The target was a GUN4-like domain-containing protein from Cyanophyceae.

Target sequence: MLKSVVGMDYSILRDLLAAGKWKEADEETMRVMLCVGEQEKGGWLREEDIHNFPCEDLRTIDQLWVKYSDAKFGFSVQKNIYQSLGGTRNYDVKIWNAFGEKVGWRKGEHPGGLYYEEISYMEALVKAPDGHLPKSTPSLMWVRVILCLISLFSRVETCQL

Starting minibinder sequence: MKKEEQELLLLLLTIGEIDEFAGSSYEEIKKFAEEDIEAGKDYFSPEVVKKAKKKLDKILKELKNMKDEKERKKYLKKVYKKLEKEYEKLQ

Modelled complex:
């Protein structure tokens, strides 16, 4: 049984991951995160929403990604990589850029932060490094993505994932 | 994190993302940057966002006077490197 404290149906995400439909699974991950965090209209999770995100739901999402990617993808994988580079709750430009390069979100010496991925979803399992997915692309750009992800990695740690 | 550090971080992230995503015209850069810095209110106090926006407005004023995309990109990279050094000093 896929657990949720808010009654979210994770079977769609499970089936997409099992079918190797990585783009659709990434998009579904963003949808369920926004739904669980009650920000569907806002289109983005605020720090408060992430801080209060139910551990049970975060665990279900992460376990599905880890299971169907043979531990290649998932928020817990990304958090471990980020921490291994010295990442903390405080943004450090050098650490963030190194993280982006390691998970394949950053190409070369591009200033400014994360770039939109250039590895196709079709090639993700074969060519992408560990931690490449999920990489949800919000409609609003990078300030929210970076700050949201750093907060999310802290939540993943708090939830013991 | 002190408010000065938060202000600088928000501005640094905003400026860094313009080069990748905003398009090439002054109007596209302005729209992107203002929306992006305003999104900072989801993570920082209104005071921090307001101060970062004041600094952004000065940068945009300089960009408005520039002739083409190449000059604007060169200026933004210079601003980004300066902000990055300032942020690192406060760490």
């Amino acid at each position: 049984m896929l657990k949720s404290v808010v009654g979210m149906d994770y079977s769609i995400l499970r089936d997409l991951l099992a079918a190797g439909k990585w783009k659709e699974a990434d998009e579904e991950t963003m949808r369920v995160m926004l739904c669980v965090g009650e920000q569907e209209k806002g289109g983005w999770l605020r720090e408060e929403d992430i801080h209060n995100f139910p551990c049970e739901d975060l665990r279900t999402i992460d376990q599905l990604w880890v299971k169907y990617s043979d531990a290649k993808f998932g928020f817990s994988v990304q958090k471990n990589i980020y921490q291994s580079l010295g990442g903390t709750r405080n943004y450090d430009v050098k650490i963030w850029n190194a993280f982006g390069e390691k998970v394949g979100w950053r190409k070369g010496e591009h200033p400014g932060g994360l770039y939109y991925e250039e590895i196709s979803y079709m090639e993700a399992l074969v060519k992408a490094p560990d931690g490449h997915l999920p990489k949800s692309t919000p409609s609003l750009m990078w300030v929210r993505v970076i700050l949201c992800l750093i907060s999310l990695f802290s939540r993943v740690e708090t939830c013991q994932l | 994190m002190k408010k000065e550090e938060q202000e600088l971080l928000l501005l640094l992230l905003t400026i860094g993302e313009i080069d990748e995503f905003a398009g090439s015209s002054y109007e596209e850069i302005k729209k992107f940057a203002e929306e992006d810095i305003e999104a900072g209110k989801d993570y920082f106090s209104p005071e921090v966002v307001k101060k970062a926006k004041k600094k952004l407005d000065k940068i945009l004023k300089e960009l408005k006077n520039m002739k083409d995309e190449k000059e604007r990109k060169k200026y933004l990279k210079k601003v980004y490197k300066k902000l990055e050094k300032e942020y690192e000093k406060l760490q």

All structures and outcomes here were computed, and none was measured in an experiment.

The first candidate made two edits in the binder's first helix, L9N and D19Y, and ranked far better than the starting design. Leu9 had simply rested against the target's Tyr91, whereas Asn9 kept that contact, touched Asp92 and hydrogen-bonded to the backbone of Tyr91 and Val93. An amide suits such a spot because exposed backbone offers polar partners that leucine cannot satisfy. Binder Asp19 had only grazed the target's His110 and Pro111, while the larger Tyr19 lay against both and hydrogen-bonded to His110. Either edit could explain the gain, and both were carried forward.

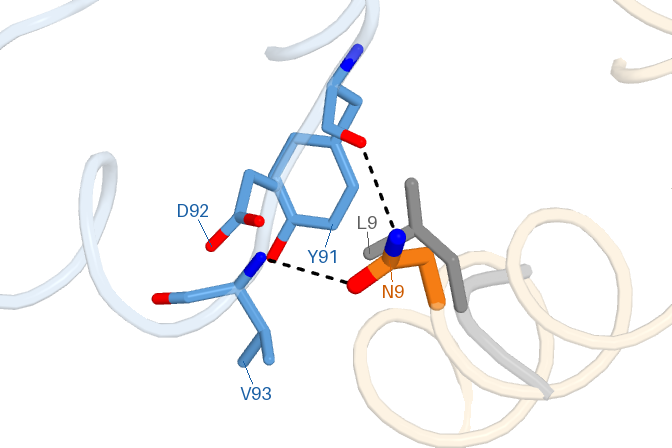
L9N beside target Tyr91, Asp92 and Val93, with the old binder laid onto the new pose, the old side chain gray, the new one orange and target residues blue. Here and below, any dashes link polar atoms that lie close in one sampled model; the text follows the consensus of the predictions, so the two can differ.

With L13I and D42E added, predicted binding was much stronger. In helix 1, Ile13 stayed among the target's hydrophobic Tyr91, Val143 and Leu147 but traded Ile146 for Trp142. In helix 2, Glu42 formed a salt bridge with target Arg144, a pairing the shorter Asp42 had lost in the previous step. Binder Glu17 also gained hydrogen bonds to the backbone of target Met141 and Trp142. Better shape and longer reach may both have helped, and this became the best design so far.

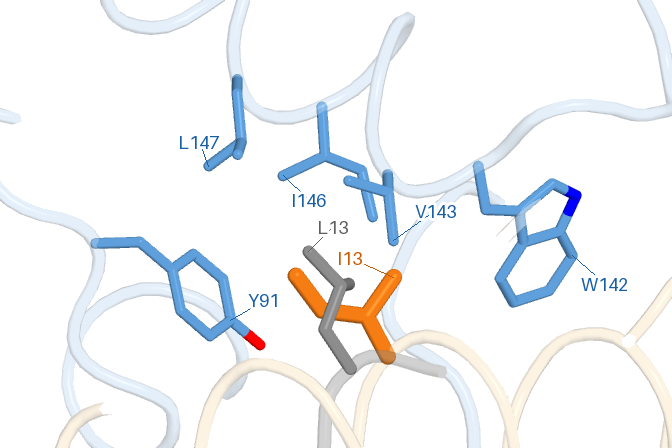
L13I among target Tyr91, Trp142, Val143, Ile146 and Leu147.

F21P and F32S made the next candidate far less likely to bind, by the model. The binder's two phenylalanines had both leaned on target Leu140, with Phe21 also touching Ser139, and neither replacement held a lasting contact. Uncovering the leucine was probably costly, and proline may also have disturbed helix 1. Neither edit was kept.

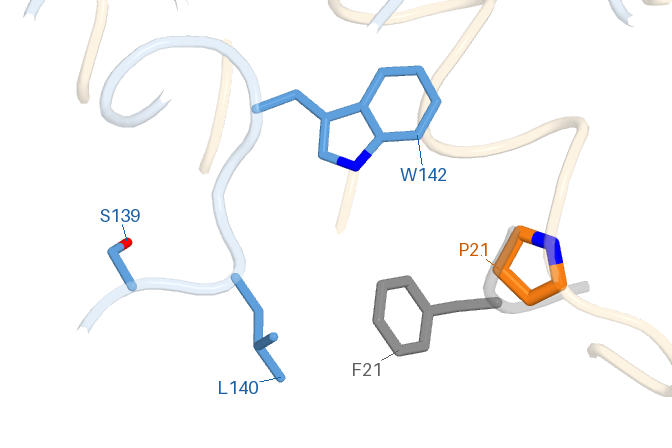
F21P near target Ser139, Leu140 and Trp142.

Pairing G16S with Y80F was predicted to diminish binding sharply. In binder helix 4, Phe80 still met the target's Pro111 and added Val93, but it lacked the hydroxyl through which Tyr80 had hydrogen-bonded to Asn97. Binder Ser16 pressed against target Pro111 and Trp142, which glycine had only skimmed. The missing bond or crowding at position 16 could have been responsible, and the pair was dropped.

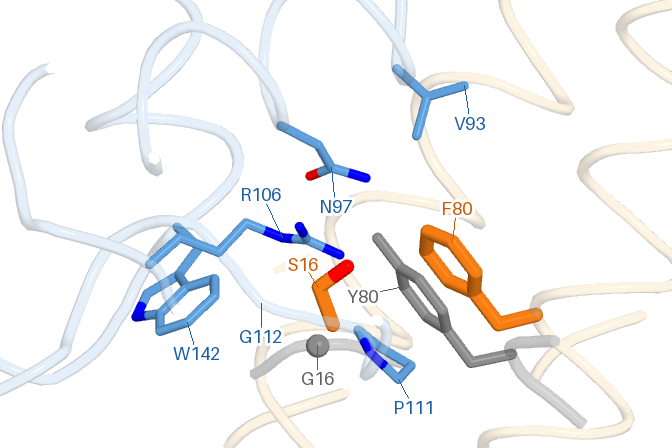
Y80F and G16S with target Val93, Asn97, Arg106, Pro111, Gly112 and Trp142.

A candidate carrying I13L and A39K ranked worse than the best design so far. Returning to leucine gave up position 13's contact with target Trp142 in exchange for Ile146. In helix 2, Lys39 put a positive charge against the target's Arg144, which switched its salt bridge from binder Glu42 to Asp36. Like charges side by side may have added to a poorer hydrophobic fit.

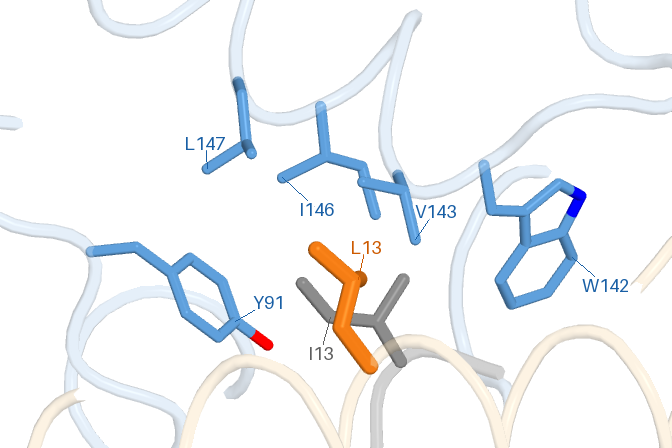
I13L surrounded by target Tyr91, Trp142, Val143, Ile146 and Leu147.

Next came E17G and D36E, and predicted binding was far weaker. Binder Glu17 had lain along the target's Leu140 and Trp142 while hydrogen-bonding to the backbone of Met141 and Trp142. Glycine, with no side chain, lost nearly all of that. Binder Glu36, by contrast, reproduced the aspartate's contacts, including its bonds to the backbone of target Trp142 and Val143, so position 17 seemed the likelier cause.

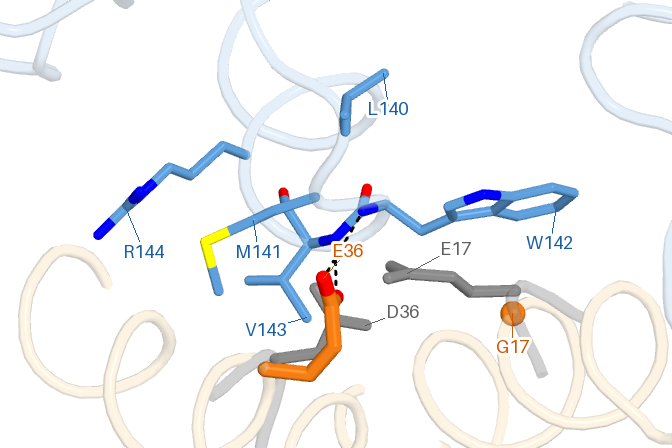
D36E and E17G along the target stretch from Leu140 to Arg144.

The combination of E17R and A39M was predicted to destabilize the complex greatly. Binder Arg17 still touched the target's Leu140 and Trp142, but it hydrogen-bonded to the backbone of Leu140 instead of Met141 and Trp142. Arginine donates hydrogen bonds where glutamate accepts them, so it probably could not fill the same role. Binder Met39 reached target Arg144, while binder Asp36 lost its bond to the Val143 backbone. The best design so far remained the second candidate.

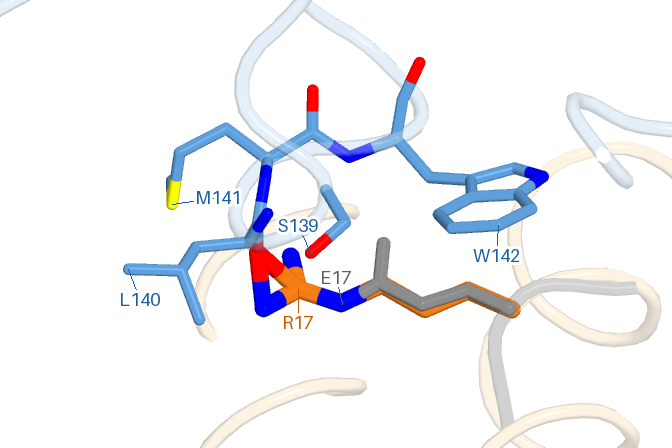
E17R beside target Ser139, Leu140, Met141 and Trp142.

With F21L and E42D, the design was less likely to bind, by the model. Binder Leu21 held on to the target's Leu140 but no longer touched Ser139, and Asp42 lost the salt bridge to target Arg144 without finding another stable partner. Both side chains had become smaller, so lost reach was a plausible explanation at either site.

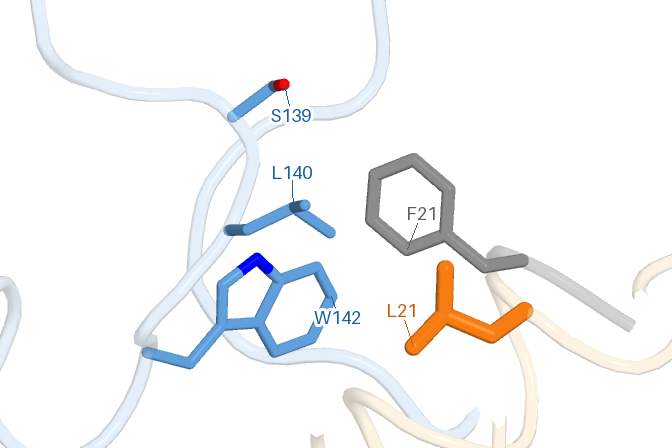
F21L next to target Ser139, Leu140 and Trp142.

Replacing two binder glutamates, through E35K and E88Y, gave a candidate that ranked worse. Position 35 in helix 2 only brushed the target's Met141 before and after, and position 88 in helix 4 stayed against target Lys94. The contacts did not explain the decline, although removing a negative charge beside a lysine may have mattered.

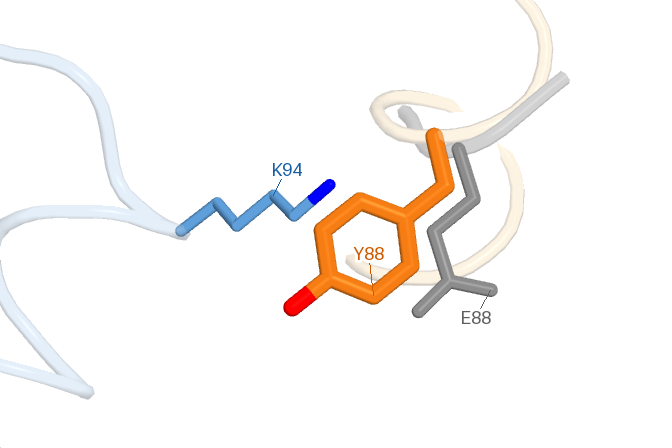
E88Y alongside target Lys94.

L12F and Y43F together were predicted to boost binding. In helix 2, Tyr43 had been resting on the target's Leu147 alone, whereas Phe43 also engaged Glu47, Arg144 and Cys148. Shedding the hydroxyl, which is costly to bury without a partner, may have let the ring settle in more fully. In helix 1, Phe12 met target Val93 as leucine had, but offered a broader hydrophobic surface. Both edits joined the best design so far, their separate contributions unresolved.

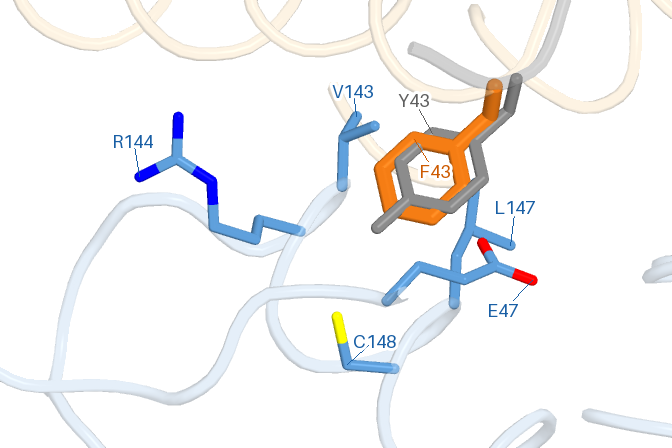
Y43F among target Glu47, Val143, Arg144, Leu147 and Cys148.

On that background, D36N and A39V left predicted binding essentially unchanged. Binder Asn36 preserved the hydrogen bonds to the backbone of target Trp142 and Val143, suggesting that this position needed an acceptor more than a charge. Binder Val39 made fuller contact with the target's Met141, Val143 and Arg144 than alanine had, yet the pair brought no net benefit and was not adopted.

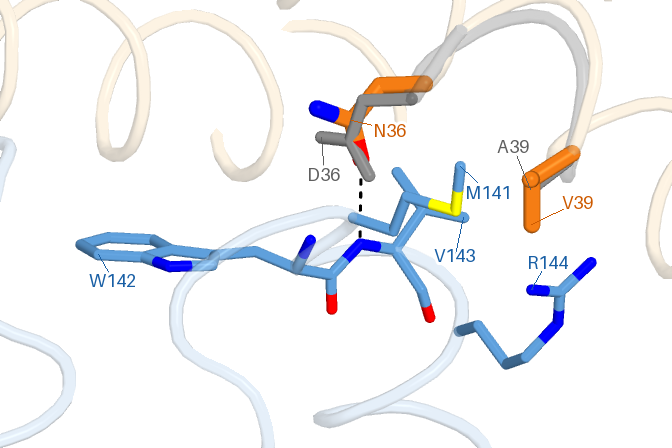
D36N and A39V facing target Met141, Trp142, Val143 and Arg144.

Restoring two starting residues with F12L and E42D made the candidate rank far worse. Binder Leu12 still touched target Val93, and this time Asp42 retained the salt bridge to target Arg144, so the contacts offered no clear reason for so large a drop. Phe12 and Glu42 stayed in the binder.

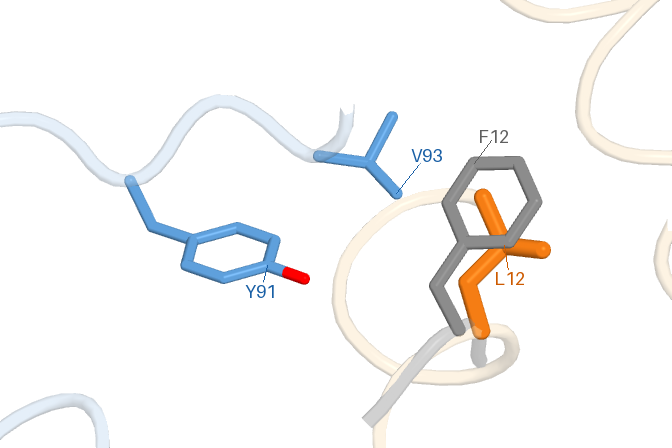
F12L near target Tyr91 and Val93.

Predicted binding was much weaker after E17D and Y80R. Binder Asp17 had the same charge as glutamate but lost the bonds to the backbone of target Met141 and Trp142, presumably because it was one carbon shorter. Binder Arg80 stayed on the target's Pro111, but gave up the hydrogen bond to Asn97 and brought a positive charge close to Arg106. Either edit could have done the damage.

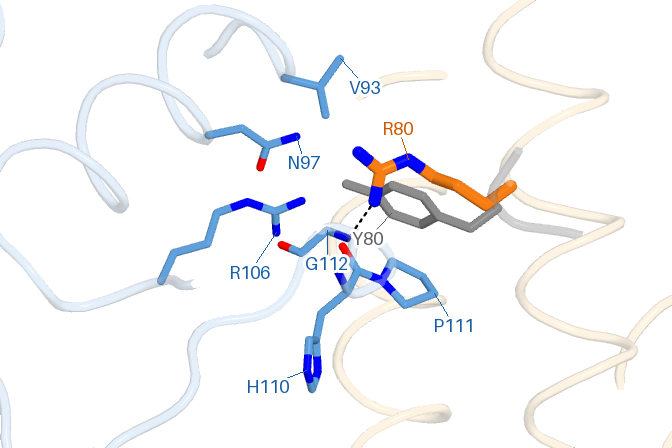
Y80R with target Val93, Asn97, Arg106, His110, Pro111 and Gly112.

Another candidate combined F43M and E88Y, which were predicted to destabilize the complex. Of the phenylalanine's target partners, binder Met43 kept only Leu147, suggesting that a flexible chain filled the site less well than a flat ring. Binder Tyr88 remained against target Lys94 but could not replace the salt bridge that Glu88 made in the best design so far. The bridge from binder Glu42 to target Arg144 disappeared as well.

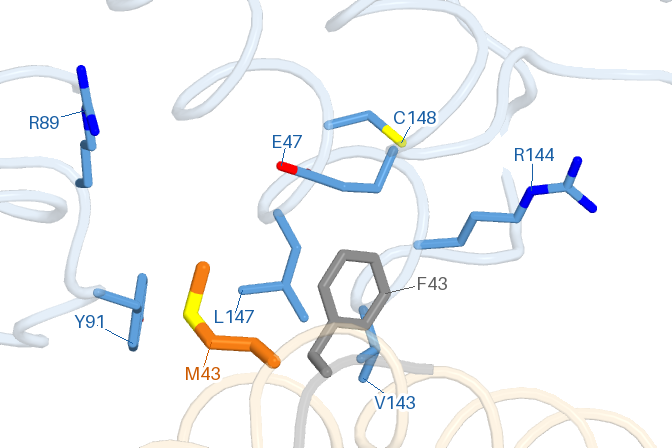
F43M amid target Glu47, Arg89, Tyr91, Val143, Arg144, Leu147 and Cys148.

Introducing N9F and F21L left the design far less likely to bind, by the model. Binder Phe9 lay against the target's Tyr91 and Asp92, but its ring could not make the asparagine's hydrogen bonds to the backbone of Tyr91 and Val93. Binder Leu21, meanwhile, lost its hold on both Ser139 and Leu140 of the target. Helix 1 thus gave up polar and hydrophobic contacts at once, and both losses may have counted.

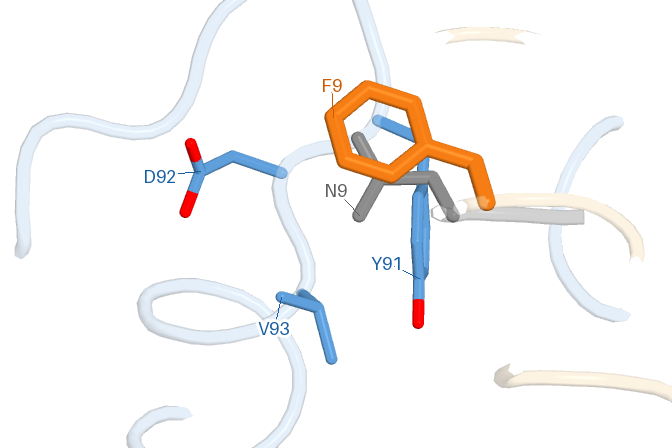
N9F beside target Tyr91, Asp92 and Val93.

Two large aromatics in helix 1, I13F and E20W, were predicted to diminish binding. Binder Phe13 touched the same target residues as isoleucine, and Trp20 added the target's Tyr115 and Glu117 to an existing contact with Trp142. However, binder Asn9 lost its hydrogen bonds to the target backbone. The extra bulk may have nudged the helix out of position, and the edits were set aside.

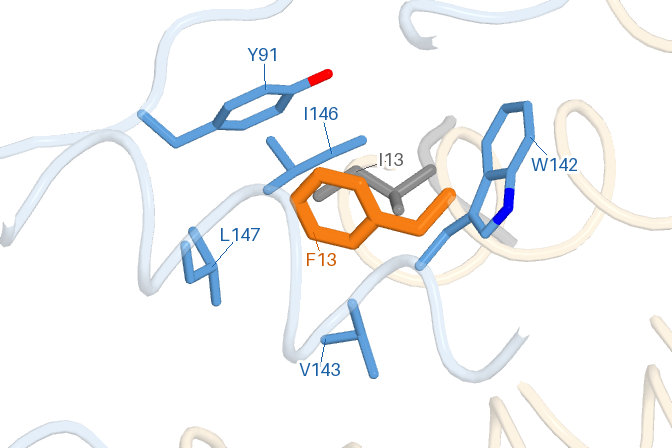
I13F among target Tyr91, Trp142, Val143, Ile146 and Leu147.

The best design overall was the tenth candidate, which carried L9N, L12F, L13I, D19Y, D42E and Y43F. It ranked far better than the start, and its interface was predicted with confidence.

Final minibinder sequence: MKKEEQELNLLFITIGEIYEFAGSSYEEIKKFAEEDIEAGKEFFSPEVVKKAKKKLDKILKELKNMKDEKERKKYLKKVYKKLEKEYEKLQ

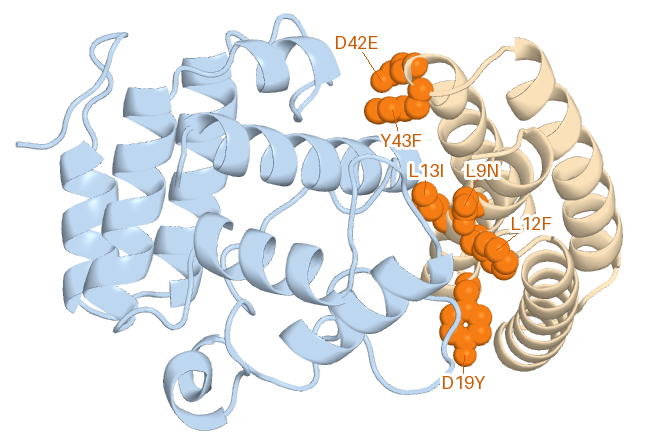
The whole final complex, with the target pale blue, the binder pale orange and side chains that differ from the start as orange spheres.

Against this target, the predictions favored a binder that hydrogen-bonded to exposed backbone while covering the hydrophobic side chains nearby. Because edits came in pairs, each preference was an inference. The backbone bonds came from asparagine at binder position 9 for target Tyr91 and Val93, glutamate at 17 for Met141 and Trp142, and an acceptor at 36 for Trp142 and Val143.

For hydrophobic cover, the favored binder had isoleucine at 13, between the target's Tyr91 and Trp142, and phenylalanines at 12 against Val93, at 21 and 32 around Leu140, and at 43 beside Leu147 and Cys148. Tyrosine suited binder positions 19 and 80, where it could rest on target Pro111 and hydrogen-bond to His110 or Asn97, respectively. Glutamates at 42 and 88 complemented the target's Arg144 and Lys94.

The predictions argued against shortening Glu17 or Glu42 of the binder, shrinking its interface phenylalanines, removing its Tyr80 hydroxyl, or placing positive charges near target Arg106 and Arg144. Added bulk at binder positions 13, 16, 20 and 39 brought no gain in the pairs tried. The predictions favored preserving the backbone hydrogen bonds over simply touching more of the target.